Mutating a nanobody against a YCII-related domain-containing protein

The target is a YCII-related domain-containing protein from Actinoplanes: MYLMISTYRAPLEQVDEARTAHLAFVDELQRAGVLVSAGRQDPPVGGILLLDVESEARAHELLADDPYVRQGLADYAATGWLPTRGVLADWKSPTA

The starting nanobody, numbered sequentially along its chain: QVQLQESGGGLVQAGGSLRLSCAASGSISSFSNVGWYRQAPGKQRELVAHSILRERIEYADSVKGRFTISRDNAKNTVYLQMNSLKPEDTAVYYCNAKRYSSGGERLSYWGQGTQVTVSS

Predicted starting complex, target first:
Amino acid sequence: MYLMISTYRAPLEQVDEARTAHLAFVDELQRAGVLVSAGRQDPPVGGILLLDVESEARAHELLADDPYVRQGLADYAATGWLPTRGVLADWKSPTA
Amino acid sequence: QVQLQESGGGLVQAGGSLRLSCAASGSISSFSNVGWYRQAPGKQRELVAHSILRERIEYADSVKGRFTISRDNAKNTVYLQMNSLKPEDTAVYYCNAKRYSSGGERLSYWGQGTQVTVSS
């Protein structure tokens, strides 16, 4: 599992101009069965996507199509994660 | 600009098989999604098979277990293998490919279609 944390590189007002397209992209990740969870950071300095994919490289490859990335509005950093406690310890991909 | 061209359609007896091809004029590796749709006379275009972000394949319930979508990036071609064909599979089959533009816009491309006719 990969925790993909974005940092906004533009004022929130400019980021929000692309939000509808970004959320449509996030919906497509969910439909593809790779999205465990997604949300905006509080305070809103970026977002967090938890992806179930084969590798960190695959996570970055998928997120290269994010409108926020394409428009230079955000950058993602990846952290690999193996859940051992809580509700995500038993998480299974819907495509499995 | 990308152009898609379907081929491999024709007349086949019920129970038979066909393989449709969709050739792209550019690299299909840039397309996040590829799919096949069909339209019978007097009906709306419907999903047949869809590869989503190269992570999940969806099939219409009516074709599950009979049809298989695949792609060959080296040949820039998407395929639909159709087995155990039924008269109700008779339709024009369309190839679809989708990508994100450099500005993050969702772009969708369609072929011209190929006729599949399944006789009883």

All structures and changes in binding described here are computed predictions, and none has been confirmed by measurement.

1. For the Ser102→Asp, Gly103→Gln mutant, binding to the target probably improves over the starting design. In the nanobody's CDR3, residue 102 still only grazes target Arg70, and residue 103 keeps its backbone hydrogen bond to target Gln71. A negative charge near the arginine may help, but the contacts are unchanged and neither mutation can be credited alone. Both carry forward, and this mutant becomes the reference.

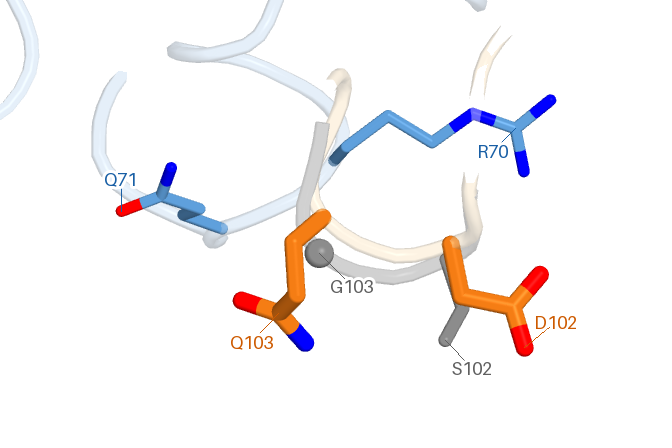
Ser102→Asp and Gly103→Gln near target Arg70 and Gln71, with old side chains gray, new ones orange and target residues blue. Each close-up shows one of several predicted models, with close polar atoms joined by dashes; only those that persist from model to model count as bonds in the text.

2. The Tyr100→Phe, Arg106→Ala mutant is predicted to bind far worse and is dropped. In the reference's CDR3, Tyr100 rests against target Phe25 and Asp65, while Arg106 forms a salt bridge with target Glu28. Alanine cannot supply that charge, a plausible cause, although the tyrosine's hydroxyl goes too. The mutant cannot be placed reliably on the target.

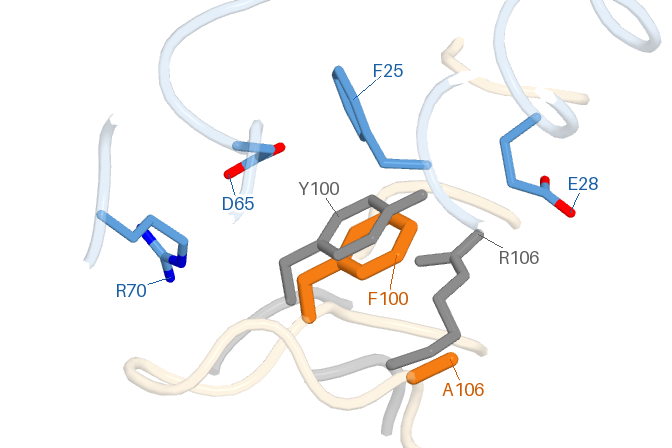
Tyr100→Phe and Arg106→Ala with target Phe25, Glu28, Asp65 and Arg70.

3. Summary for Ile52→Asn with Ser101→Glu: a large predicted setback. Ile52 in CDR2 lies against target Arg31 and Ala32, whereas Ser101 in CDR3 only brushes target Arg70. Polar asparagine may be a poor substitute for that hydrophobic contact, but no dependable complex emerges and the two effects cannot be separated.

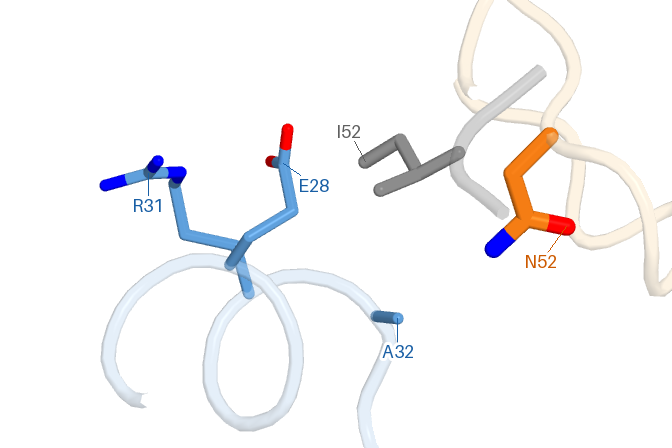
Ile52→Asn, overlaid on the reference pose, with target Glu28, Arg31 and Ala32.

4. With Glu55→Ile and Gln103→Gly, predicted affinity falls sharply. Glu55 in CDR2 leans on target Val34 and pairs with the charge of target Arg58, which isoleucine cannot do. Returning to glycine also undoes an earlier mutation, at the residue whose backbone bonds to target Gln71. Either could contribute, and the mutant's position is left uncertain.

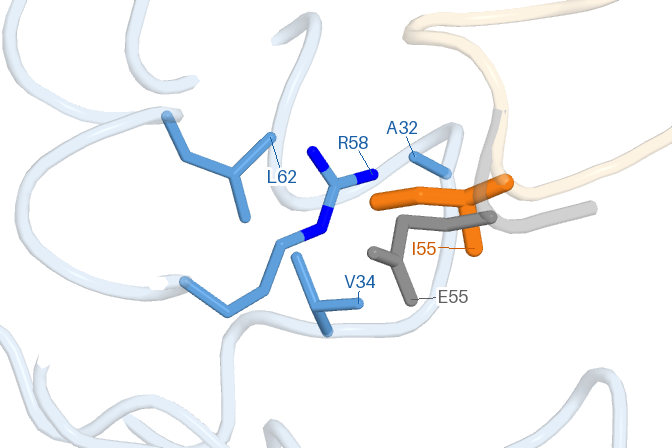
Glu55→Ile with target Ala32, Val34, Arg58 and Leu62.

5. Relative to the reference, Arg56→Gln with Arg106→Asn makes the nanobody a much poorer binder in the prediction. Arg56 in CDR2 hydrogen-bonds to the backbone of target Arg31 and lies along target Ala32 and Thr95; glutamine keeps only the Ala32 contact. Asn106 gives up the salt bridge and hardly reaches target Glu28. The shorter, neutral side chains seem unable to replace the arginines, though the share of each is unknown.

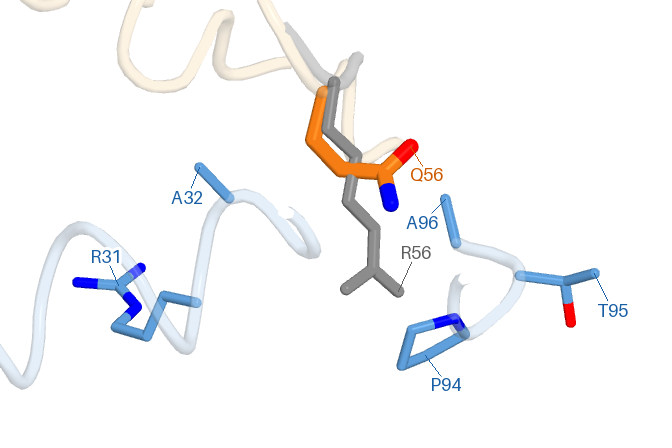
Arg56→Gln with target Arg31, Ala32, Pro94, Thr95 and Ala96.

6. For the Asn33→Tyr mutant, binding probably deteriorates severely. This CDR1 asparagine hydrogen-bonds to target Glu28 in the starting design, though it makes only glancing contact in the reference. With tyrosine, no trustworthy arrangement is found, suggesting too little room for an aromatic ring.

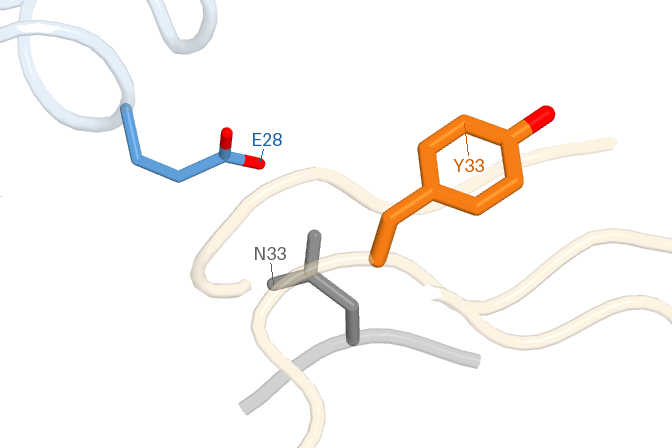
Asn33→Tyr beside target Glu28.

7. The Leu53→Asn, Ser101→Trp mutant is set aside, with much weaker binding expected. Leu53 in CDR2 nestles among target Glu28, Leu29, Ala32 and Leu62, and its backbone hydrogen-bonds to target Arg58. An amide probably suits this largely nonpolar patch poorly, although bulky tryptophan near target Arg70 could also interfere. The modelled complex is too uncertain to tell.

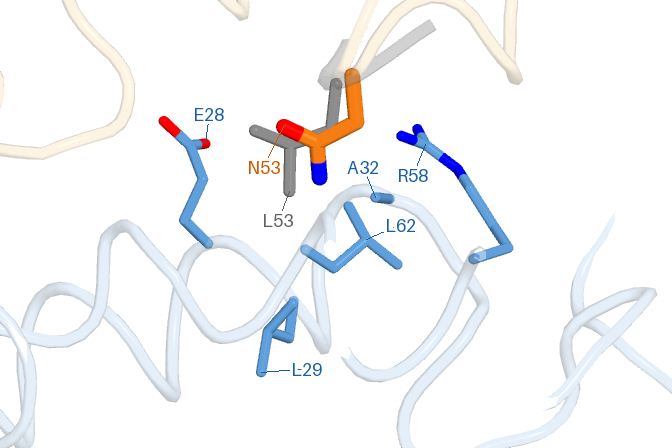
Leu53→Asn, overlaid on the reference pose, with target Glu28, Leu29, Ala32, Arg58 and Leu62.

8. Summary for Glu58→Gln: a major setback in predicted binding. The nanobody's Glu58, in CDR2, has no persistent target contact in the reference, so the contacts do not explain why the mutant lacks a reliable fit. It does form a salt bridge with target Arg31 in the starting design, hinting that its charge matters.

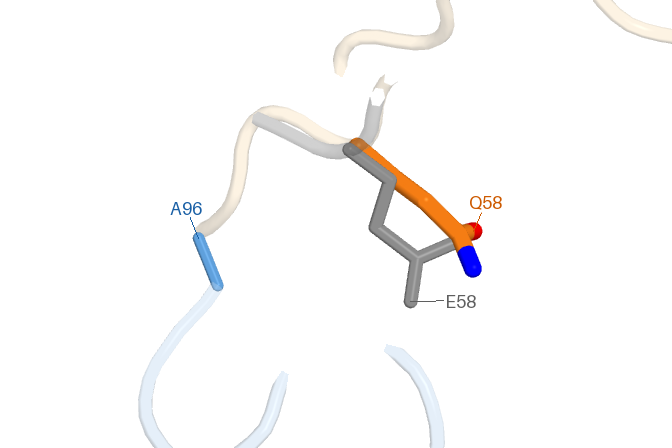
Glu58→Gln with target Ala96.

9. With Tyr100→Phe alone, computed affinity falls. The ring still lies against target Phe25 and Asp65, and the nanobody's Asp102 even gains a salt bridge with target Arg70. The chemical difference is the hydroxyl, so it appears useful, although the tyrosine's hydrogen bond to target Glu28 shows only in the starting design. The loss is milder than in mutant 2, suggesting that Arg106→Ala adds harm there.

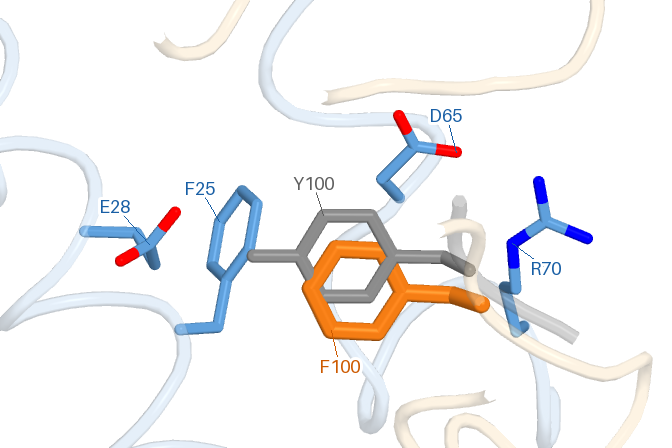
Tyr100→Phe with target Phe25, Glu28, Asp65 and Arg70.

10. Compared with the reference, Leu53→Phe plus Arg56→Leu gives a poorer predicted binder. Phe53 reaches target Phe25 but leaves Ala32. Leu56 touches target Arg31 and Ala32, losing the arginine's hydrogen bond and Thr95 contact. The whole nanobody shifts: its Ile52 leaves target Arg31 and Ala32, its Gln103 loses the bond to Gln71, and its Arg99 nears the like-charged Arg70. A new hydrogen bond from Ser32 to target Asp65 and a salt bridge from Arg54 to target Glu61 apparently fail to compensate.

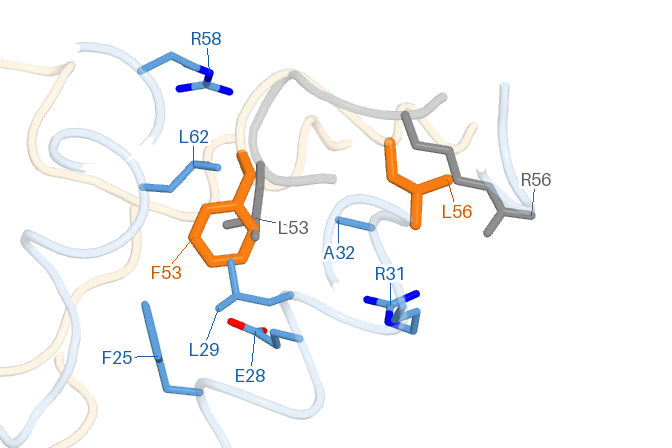
Leu53→Phe and Arg56→Leu with target Phe25, Glu28, Leu29, Arg31, Ala32, Arg58 and Leu62.

11. For the Ser101→Gly mutant, binding probably improves. Like serine, glycine only skims target Arg70, but nearby Gln103 now rests against target Gln71 as well as bonding to it. Glycine permits backbone angles that other residues resist, which may let CDR3 settle closer. This mutant becomes the reference, carrying Asp102 and Gln103 with it.

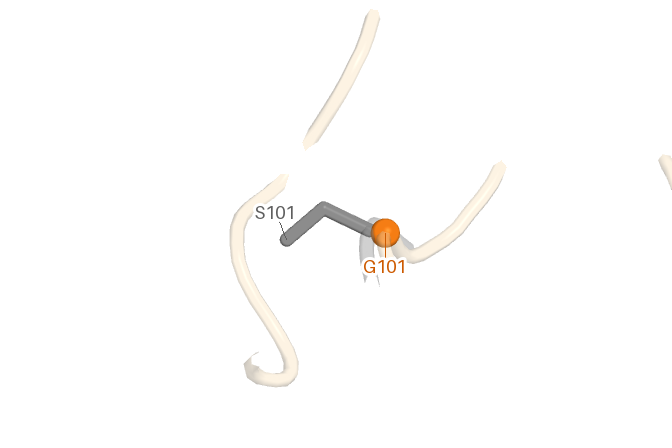
Ser101→Gly, with no target residue near enough to be drawn.

12. The Leu53→Thr, Ile57→Ser mutant is discarded, as it is predicted to bind far worse. Threonine is shorter and more polar than leucine and probably cannot fill the patch around target Leu29 and Leu62. Ile57, also in CDR2, only grazes target Ala96, but could support the loop. With no credible placement for the mutant, neither explanation is established.

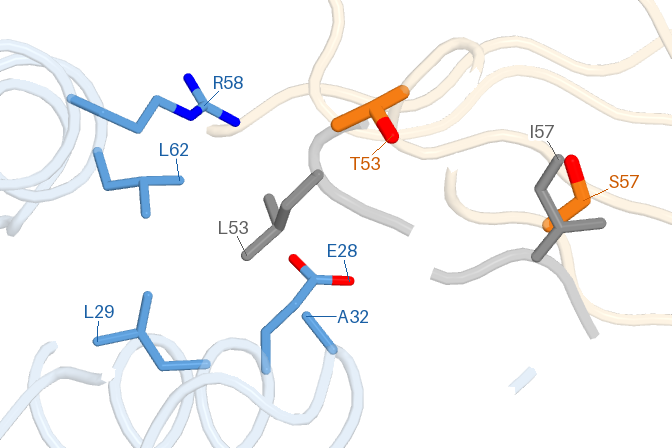
Leu53→Thr, overlaid on the reference pose, with target Glu28, Leu29, Ala32, Arg58 and Leu62.

13. Summary for Leu53→Ile with Arg54→Leu: a steep predicted setback. Removing the nanobody's Arg54 should ease repulsion from target Arg58, and isoleucine keeps position 53 hydrophobic, yet no convincing complex forms. Isoleucine branches closer to the backbone than leucine, so shape may matter, though the change at 54 could also be responsible.

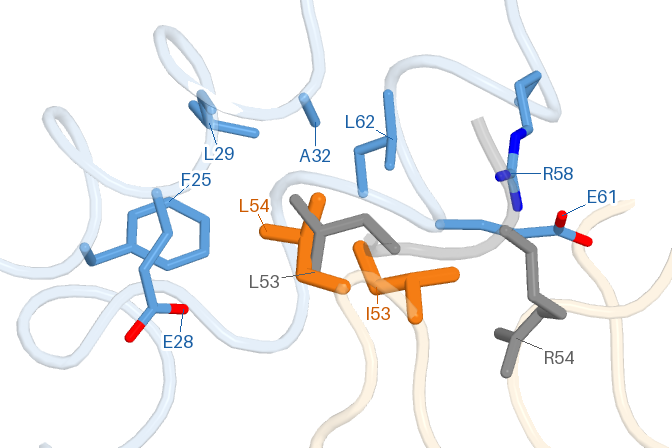
Leu53→Ile and Arg54→Leu with target Phe25, Glu28, Leu29, Ala32, Arg58, Glu61 and Leu62.

14. With Glu55→Asp, expected affinity drops steeply, and the nanobody's placement becomes uncertain. The charge is preserved, but the side chain is one carbon shorter. Glutamate's length is probably needed to lie against target Val34 while reaching target Arg58.

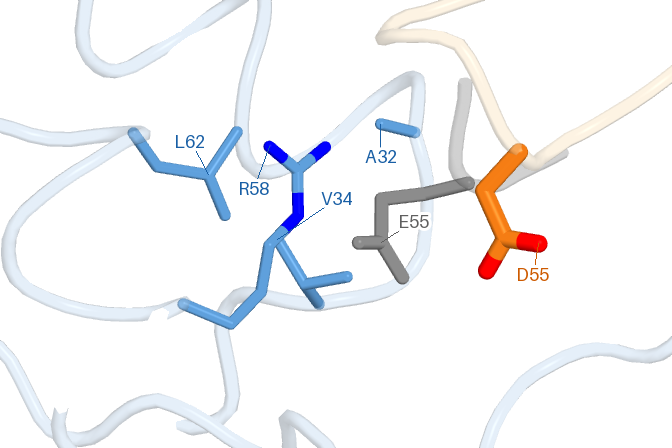
Glu55→Asp, overlaid on the reference pose, with target Ala32, Val34, Arg58 and Leu62.

15. Relative to the reference, Leu53→Phe alone makes a far poorer binder in the model, with no well-defined position on the target. The ring may be too bulky for leucine's place among target Leu29, Ala32 and Leu62. That fits the shift in mutant 10, where the loss is smaller but positions 56 and 101 also differ.

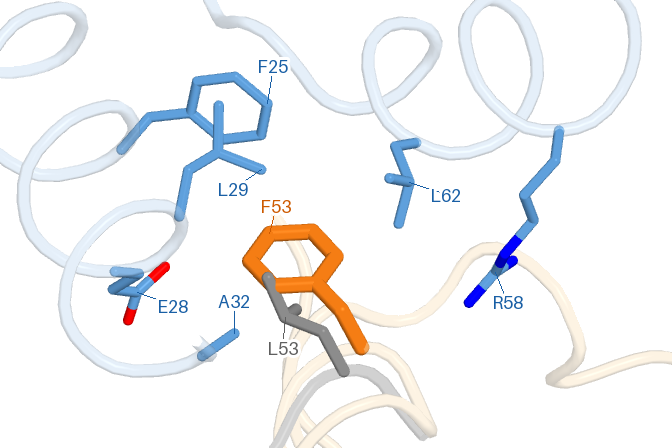
Leu53→Phe with target Phe25, Glu28, Leu29, Ala32, Arg58 and Leu62.

16. For the Arg54→Lys, Glu55→Leu mutant, binding probably deteriorates. Lys54 makes no lasting target contact, ending the close approach to like-charged Arg58. Leu55 touches target Ala32, Val34 and Leu62, but the salt bridge with Arg58 is gone and the nanobody's Leu53 loses contact with Leu62. The added hydrophobic contact seems not to repay these losses, though neither mutation is tested alone.

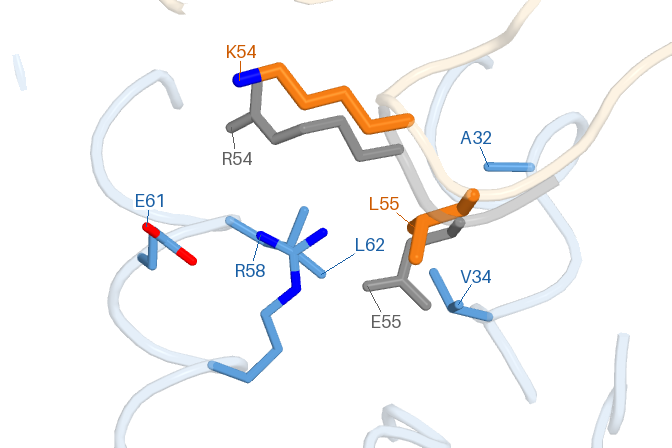
Arg54→Lys and Glu55→Leu with target Ala32, Val34, Arg58, Glu61 and Leu62.

The best design is mutant 11, combining Ser101→Gly, Ser102→Asp and Gly103→Gln. It is predicted to bind far better than the starting nanobody, with moderate confidence in the modelled interface.

Its sequence is: QVQLQESGGGLVQAGGSLRLSCAASGSISSFSNVGWYRQAPGKQRELVAHSILRERIEYADSVKGRFTISRDNAKNTVYLQMNSLKPEDTAVYYCNAKRYGDQGERLSYWGQGTQVTVSS

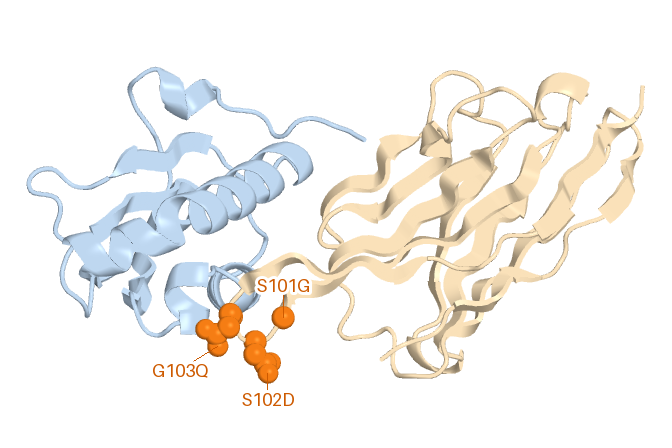
The final complex, with the target pale blue, the nanobody pale orange and side chains that differ from the start as orange spheres.

Against this mostly helical site, the predictions favor preserving CDR2: leucine at 53 for the patch around target Leu29, Ala32 and Leu62, and a full-length glutamate at 55 for target Val34 and Arg58. They also favor keeping Glu58 and, on evidence from paired mutations, hydrophobic Ile52 and long Arg56 beside target Arg31 and Ala32.

Target Glu28 appears best served by the nanobody's small, polar Asn33 and positively charged Arg106, and target Phe25 and Asp65 by Tyr100 with its hydroxyl intact. The predicted gains lie in CDR3 near target Arg70 and Gln71, with glycine at 101 and the Asp102–Gln103 pair. The predictions argue against aromatic bulk at 33 or 53, shortening Glu55, and trading charged contacts for neutral or hydrophobic ones.